A glycine lies just past the end of a helix in Aste57867_14969, the first of two in a row in the loop that leads to a strand. With no side chain to cover it, glycine leaves the backbone unusually open. This eukaryotic protein is our target, and the binder is a 125-residue nanobody.

Target sequence: MRQFHLLRNRYHCPTVNVEKLWSLVSEQTKTAAETSKDGKAPIIDVTKSGYFKVLGKGRLPAVPVIVKAKYFSQEAENKIKAVGGACLLTA

Starting nanobody: QVQLVETGGGLVQTGGSLRLSCKASGRTSDIRYDGWFRQAPGKERDFVAKIIVYSGLTTYADSVKGRFTISRDNASNMVYLLMNNLKPEDTAVYYCAAFVIRIYGGHVEGVREYWGQGTQVTVSS

Structure prediction before any mutation:
């Protein structure tokens, strides 16, 4: 029934786990961050990829990253901080 | 505003050791990670080592793994680089860096980087 799919879309909160964060950026951005000579942390805005919340499953590489999202789980926040990054809430 | 001062550089023979120190002063509570970088004559600045303030996690360039150790005394805001088994290719000016991420009212004020003046390390044959 097509109405069922419309209701699911209204309440759906797209999530992405920390293990997939780096897959959201171009290979050029990923390579630049891994080989950065100035040490600056890149920004990954998950809302540009259609996600609202970041969850904590998996490992992040030891590369500092600033992550923008509408929500973060506590586990996700801890893992992002553990690699020297930060969590930025977006409207 | 963060000020960084490196000490401990000098002349050492191949196979020798040095310990570099970096004192951070000023608004140091927002430092998220520290690093050591080096620049040889005619070359671009290269990453050497990094330490995360929150977790203590360390990362090294492949060329220095097993020979160099970065550490941090969080109480004094001192960052160290112990360099063992030094080689002529380690000759460079070594820079300490501190990286600050500030978030206020849902906005990132930016990733701010602070650099020391550098200390010369020369490894002779």
């Amino acid at each position: 029934m097509r109405q069922f799919h419309l209701l699911r879309n209204r309440y759906h909160c797209p999530t992405v786990n920390v293990e997939k964060l780096w897959s959201l950026v171009s290979e050029q951005t990923k390579t630049a961050a891994e080989t950065s000579k100035d040490g600056k942390a890149p920004i990954i805005d998950v809302t540009k990829s259609g996600y609202f919340k970041v969850l904590g499953k998996g490992r992040l590489p030891a590369v500092p990253v600033i992550v923008k999202a509408k929500y973060f789980s506590q586990e996700a926040e801890n893992k992002i901080k553990a690699v020297g990054g930060a969590c930025l809430l977006t409207a | 505003q963060v000020q960084l001062v490196e000490t401990g550089g000098g002349l050492v023979q191949t196979g020798g050791s040095l310990r570099l120190s970096c004192k951070a002063s000023g608004r140091t509570s927002d430092i998220r990670y520290d690093g050591w970088f080096r620049q040889a004559p005619g070359k671009e600045r290269d990453f050497v080592a990094k330490i995360i303030v929150y977790s203590g996690l360390t990362t090294y360039a492949d060329s220095v793994k097993g020979r160099f150790t970065i550490s941090r005394d969080n109480a004094s805001n001192m960052v160290y680089l112990l360099m063992n088994n030094l080689k002529p290719e380690d000759t460079a000016v070594y820079y300490c860096a501190a990286f600050v991420i500030r978030i206020y009212g849902g906005h990132v004020e930016g990733v701010r980087e602070y650099w020391g003046q550098g200390t010369q390390v020369t490894v002779s044959s």

Every structure here, and every gain, loss or tie in binding, is computed rather than measured. Residues are numbered sequentially along each chain, not by an antibody scheme. Each variant is compared with the parent, the best design so far. The first parent has no reliable modelled position on the target.

## K50Y

Q: The binder's Lys50, in CDR2, has no contacts we can assign. What does an aromatic ring do here?

A: Computed binding goes down. The variant finds no convincing pose either, so contacts cannot explain the drop. Lys50 stays.

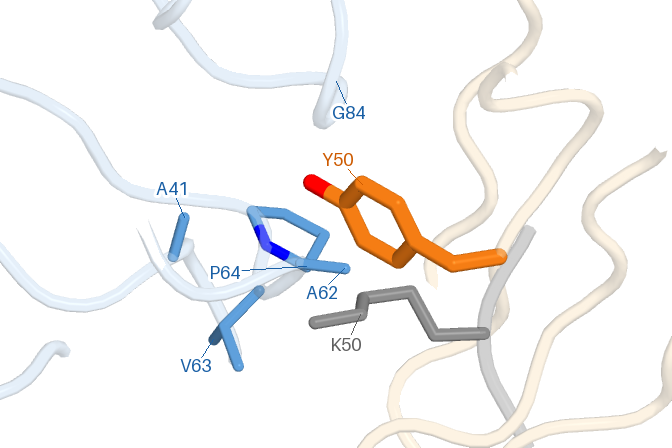
K50Y near the target's Ala62, Pro64 and Gly84, with the old side chain gray, the new one orange and target residues blue. These views use one predicted model apiece and draw its polar contacts as dashes; the text follows the consensus of the predictions, so the two can differ.

## I101V

Q: Ile101, in the binder's CDR3, also has no known partners. What if it is one carbon shorter?

A: The mutation is predicted to diminish binding. The complex remains too uncertain to say why, and the parent stands.

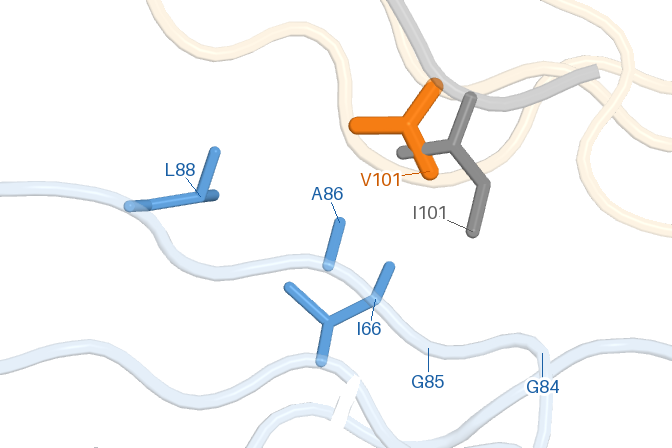
I101V beside the target's Ile66, Gly85, Ala86 and Leu88.

## H107M

Q: No contacts can be assigned to His107 in CDR3. How does a flexible, nonpolar methionine compare?

A: It is predicted to be tolerated. Met107 just grazes the target's Leu88, apparently too lightly to matter, and is not adopted.

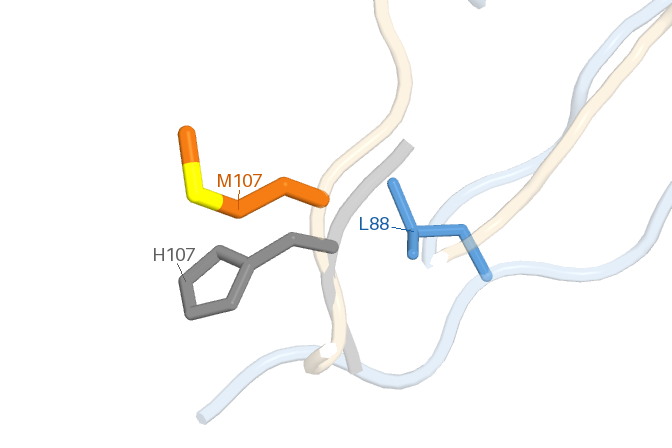
H107M with the target's Leu88.

## R32E

Q: Arg32, in CDR1, has no settled contacts. What happens when its charge is reversed?

A: Computed binding falls, and Arg32 stays. With neither design reliably placed, we cannot blame any particular charge pair.

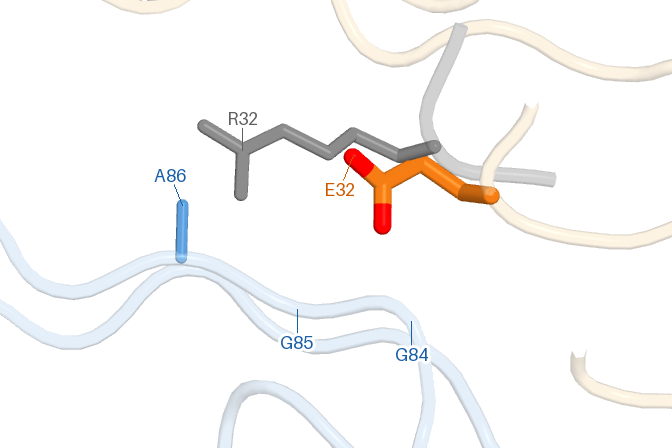
R32E near the target's Gly84, Gly85 and Ala86.

## S55G

Q: Ser55, in CDR2, has no identifiable partner. What if its side chain is removed?

A: This is predicted to be damaging, so serine remains. Glycine lacks the hydroxyl and loosens the loop, but there is no trustworthy pose to show whether either matters.

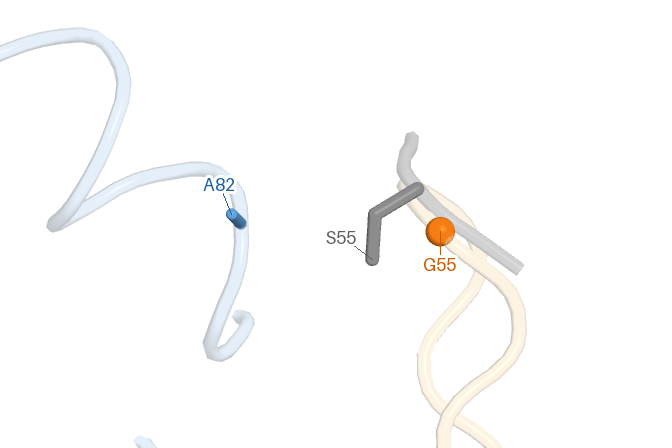
S55G next to the target's Ala82.

## I101L

Q: The binder's Ile101 still has no defined contacts. How does its isomer leucine fare?

A: Computed binding drops, again without a clear pose, and the parent is unchanged. Valine and leucine both fall short, which suggests that isoleucine's particular length and branching matter.

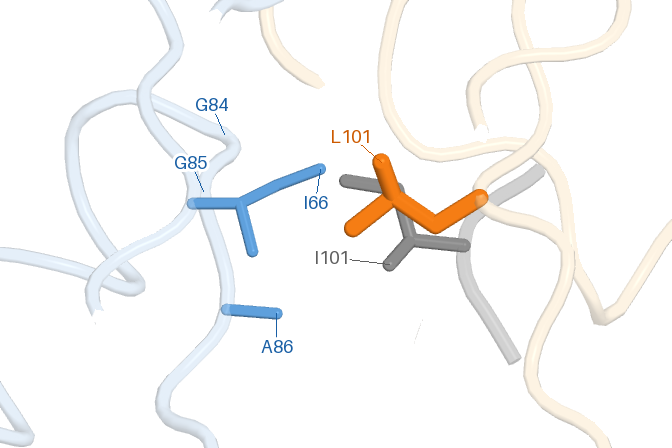
I101L with the target's Ile66, Gly84, Gly85 and Ala86.

## I52V

Q: Ile52, in CDR2, has no assignable contacts. What does trimming it to valine do?

A: I52V is predicted to boost binding, and it becomes the parent. The nanobody now has a credible pose, with Val52 resting against the target's Val83 and Gly84. The shorter side chain may let CDR2 settle close to the exposed backbone at the end of the helix.

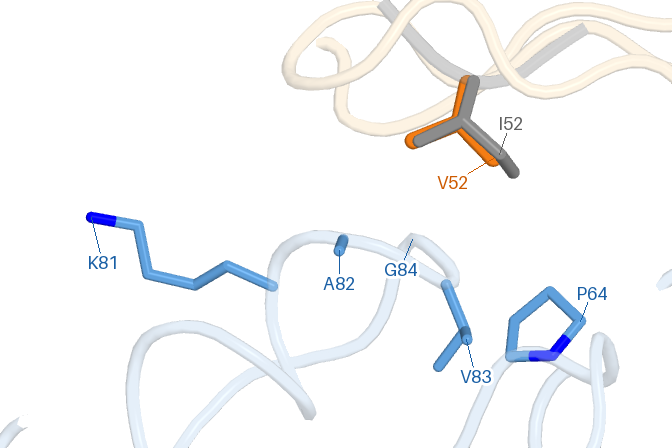
I52V among the target's Pro64, Ala82, Val83 and Gly84.

## S55T

Q: The binder's Ser55 now packs against the target's Ala82 and hydrogen-bonds to its backbone. What about threonine, which adds a methyl group?

A: Computed binding goes down sharply, and the variant is dropped. It no longer docks convincingly. Taken with S55G, this suggests that the position needs a hydroxyl and has little room for a branch beside it.

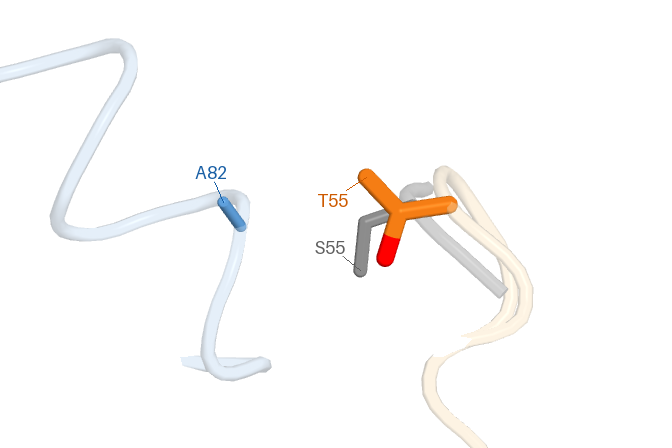
S55T laid onto the parent's pose, beside the target's Ala82.

## V111N

Q: Val111, in CDR3, packs against the target's Ala41 and Ile66. What happens with a polar side chain of similar size?

A: The mutation is predicted to be highly advantageous, and it is carried forward. Asn111 keeps the Ile66 contact, lies against Lys40 and hydrogen-bonds to the backbone of Ala41. A compact polar residue plausibly suits the edge of this target loop, where backbone groups are available. The gain comes even though the binder's Lys50 loses its packing with Pro64, and its Val108 with Leu88.

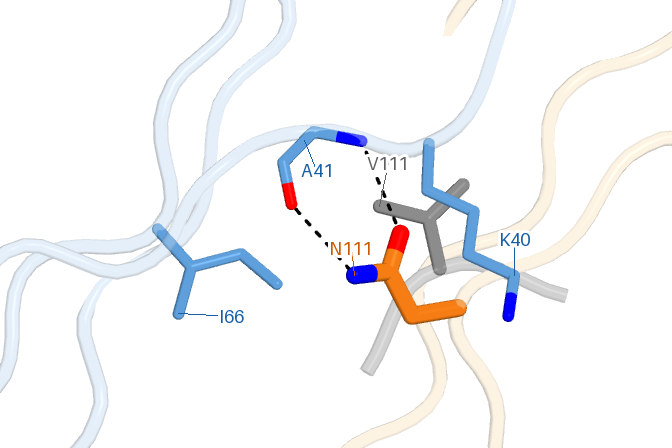
V111N with the target's Lys40, Ala41 and Ile66.

## L57I

Q: Leu57, in CDR2, sits against the target's Ala62 and Val83. Does it matter where its side chain branches?

A: Computed binding hardly moves, so leucine stays. Ile57 gives up both contacts and only brushes Ala82, while the binder's Glu113 gains packing against Gly39. Either these changes offset each other or position 57 contributes little.

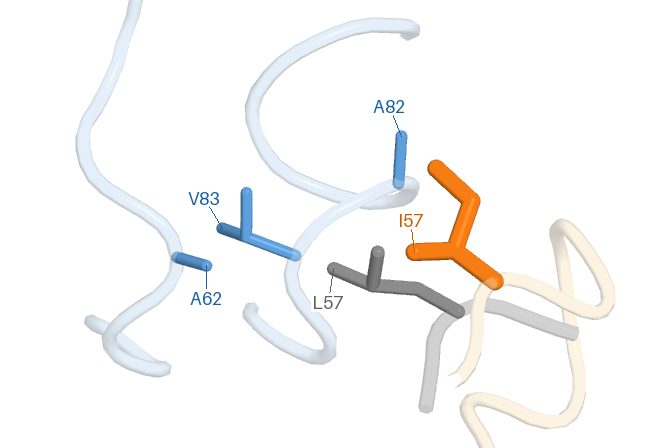
L57I near the target's Ala62, Ala82 and Val83.

## N111Y

Q: The binder's Asn111 touches the target's Lys40 and Ile66 and bonds to the Ala41 backbone. How does a larger polar residue compare?

A: Tyrosine is predicted to diminish binding greatly and is set aside. The hydrogen bond survives, but the packing with Lys40 and Ile66 is gone. The binder's Ile101 also loses the target's Gly85, and its Glu113 comes close to the like-charged Asp38. The ring probably pushes CDR3 out of position.

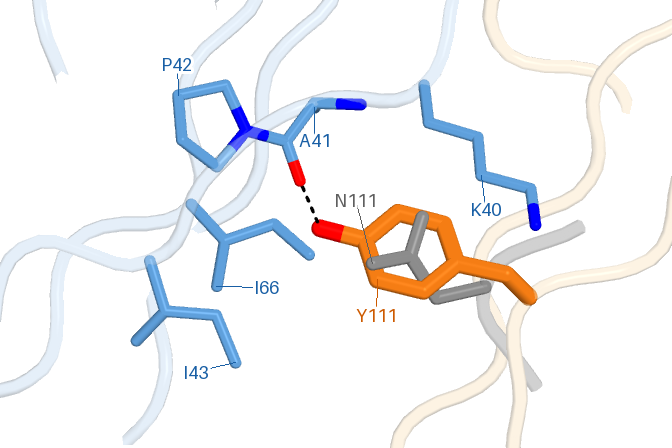
N111Y with the target's Lys40, Ala41, Ile43 and Ile66.

## G110E

Q: Gly110, in CDR3, makes no lasting contact with the target. What does a glutamate do there?

A: Computed binding goes up, and G110E joins the parent. Glu110 has no steady partner on the target either, so contacts do not explain the gain. Replacing glycine might steady the loop, or a negative charge might suit this lysine-rich target, but both are conjecture.

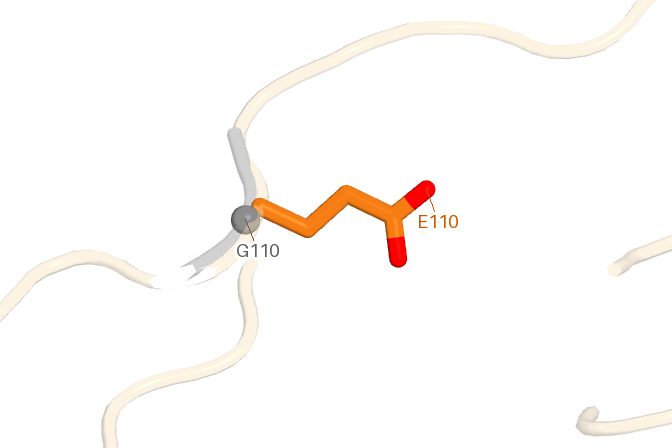
G110E, with no target residue close enough to be drawn.

## E113N

Q: The binder's Glu113 only skims the target's Gly39. What if it becomes a shorter, neutral amide?

A: The change is predicted to be tolerated, and the parent stands. Asn113 lightly touches Lys37, Asp38 and Gly39, and the binder's Asn111 adds packing against Ala41. Such glancing contacts at the rim seem to count for little.

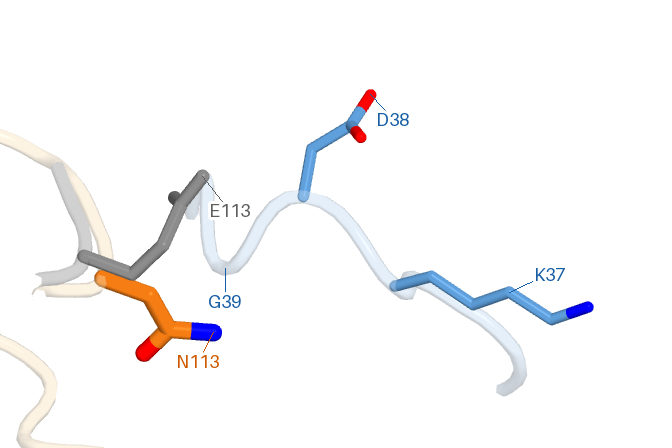
E113N beside the target's Lys37, Asp38 and Gly39.

## V108F

Q: Val108, in CDR3, leans on the target's Ile66. What happens with a bigger hydrophobic side chain?

A: V108F is predicted to be damaging and is not kept. Phe108 does reach Ile43, Ile66 and Leu88. The binder's Tyr33 also gains packing with Gly84 and a hydrogen bond to the Gly39 backbone, and its Lys50 meets Pro64.

However, the binder's Tyr54 loses its hydrogen bond to Asn78, its Arg32 leaves Gly84, and its Asn111 leaves Lys40. The ring seems to shift the whole nanobody, giving up better contacts than it gains.

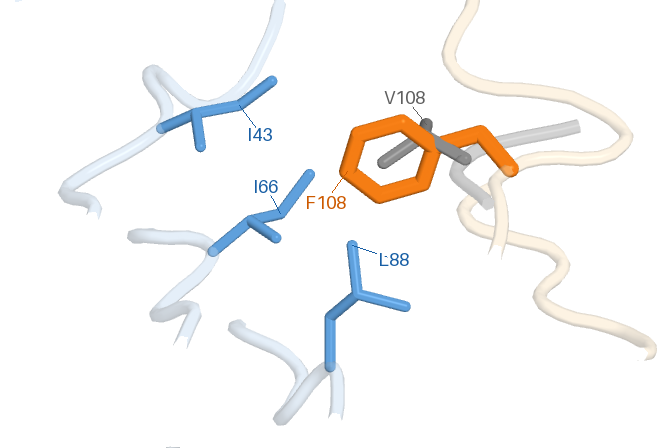
V108F against the target's Ile43, Ile66 and Leu88.

## G105D

Q: Gly105, in CDR3, has no steady contact with the target. What does an aspartate do there?

A: Computed binding stays level, and glycine remains. Asp105 finds no partner either. Swapping a CDR3 glycine for an acid is evidently no general recipe, so the benefit at 110 probably depends on its place in the loop.

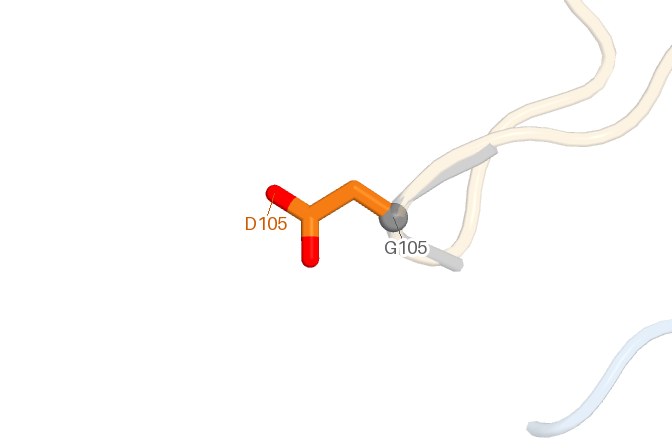
G105D, with no target residue near enough to be shown.

## I101Y

Q: The binder's Ile101 now packs against the target's Ile66, Gly85 and Ala86. How does tyrosine compare?

A: Computed binding falls steeply, so isoleucine stays. Tyr101 keeps Ile66 but trades Gly85 and Ala86 for Ala41 and Pro64. The ring likely cannot fit where isoleucine sits. Since valine and leucine also lost ground, this spot appears to select for shape as well as hydrophobicity.

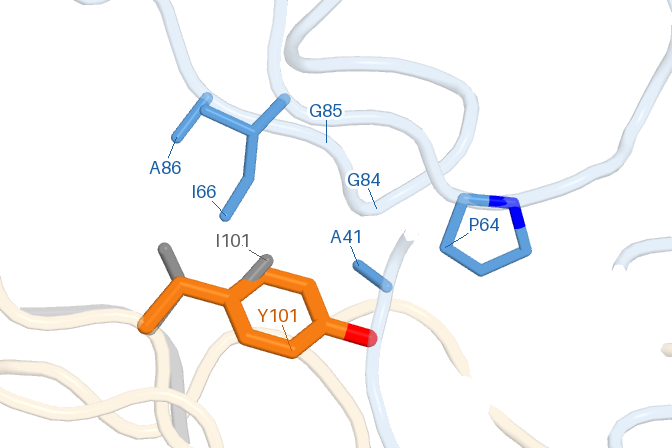
I101Y among the target's Ala41, Pro64, Ile66, Gly85 and Ala86.

## Y54M

Q: Tyr54, in CDR2, hydrogen-bonds to the target's Asn78 and lies along Lys81 and Ala82. What if it becomes methionine?

A: The swap is predicted to diminish binding and is discarded. Met54 retains only Lys81. It has neither the hydroxyl nor the flat ring, and both may help tyrosine hold this helix.

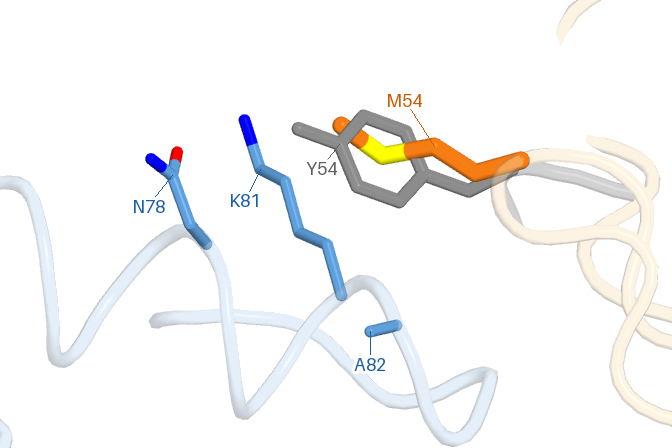
Y54M with the target's Asn78, Lys81 and Ala82.

## N111P

Q: In the current parent, Asn111 packs against the target's Lys40 and bonds to the Ala41 backbone. What does a rigid proline do?

A: It is predicted to be tolerated, though it does not replace the parent. Pro111 makes no steady target contact. Instead, the binder's Tyr33 hydrogen-bonds to the backbones of Gly39 and Ala41 and packs against Gly84, which Arg32 leaves. Tyr33 seems to take over the hold on this loop, so the bond need not come from position 111.

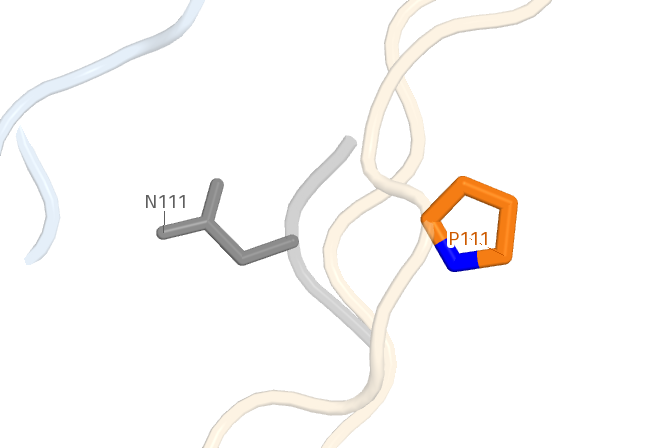
N111P, with the parent laid onto the variant's pose and no target residue close enough to be drawn.

## The resulting design

The best design is I52V+G110E+V111N. It is predicted to bind far better than the starting nanobody, and its interface is modelled with confidence.

Final sequence: QVQLVETGGGLVQTGGSLRLSCKASGRTSDIRYDGWFRQAPGKERDFVAKIVVYSGLTTYADSVKGRFTISRDNASNMVYLLMNNLKPEDTAVYYCAAFVIRIYGGHVEENREYWGQGTQVTVSS

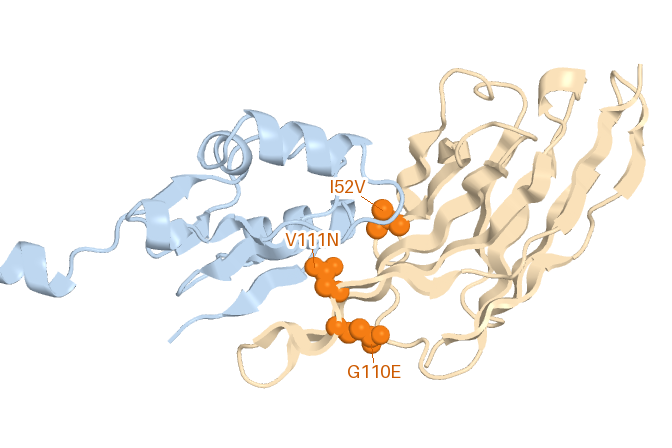
The whole final complex, with the target pale blue, the binder pale orange and the side chains that differ from the start as orange spheres.

## What this target wants

Around the target's helix end, the predictions favor a close-fitting CDR2. That means a small hydrophobic Val52 against Val83 and Gly84, an unbranched Ser55 bonding to the Ala82 backbone, and an aromatic Tyr54 whose hydroxyl reaches Asn78. Nearby in the final model, the binder's Arg32 packs against Gly84, its Tyr33 meets Pro64, and its Lys50 bonds to the Ala62 backbone.

On the target's hydrophobic strands, they favor moderate aliphatic side chains from CDR3: Ile101 against Ile66, Gly85 and Ala86, and Val108 against Ile66. The binder's Ile103 covers Leu88, though it was never varied. The target's loop around Ala41 appears to want a hydrogen bond to its backbone, supplied by a compact Asn111 or, when proline takes that position, by Tyr33. Glutamate is favored over glycine at binder position 110, for reasons the contacts leave open.

Binder positions 57, 105, 107 and 113 each accept the one substitution tried. The predictions argue against aromatic rings at 50, 101, 108 and 111, charge reversal at 32, and even conservative swaps at 55 and 101. On this surface, they favor an exact fit over added bulk.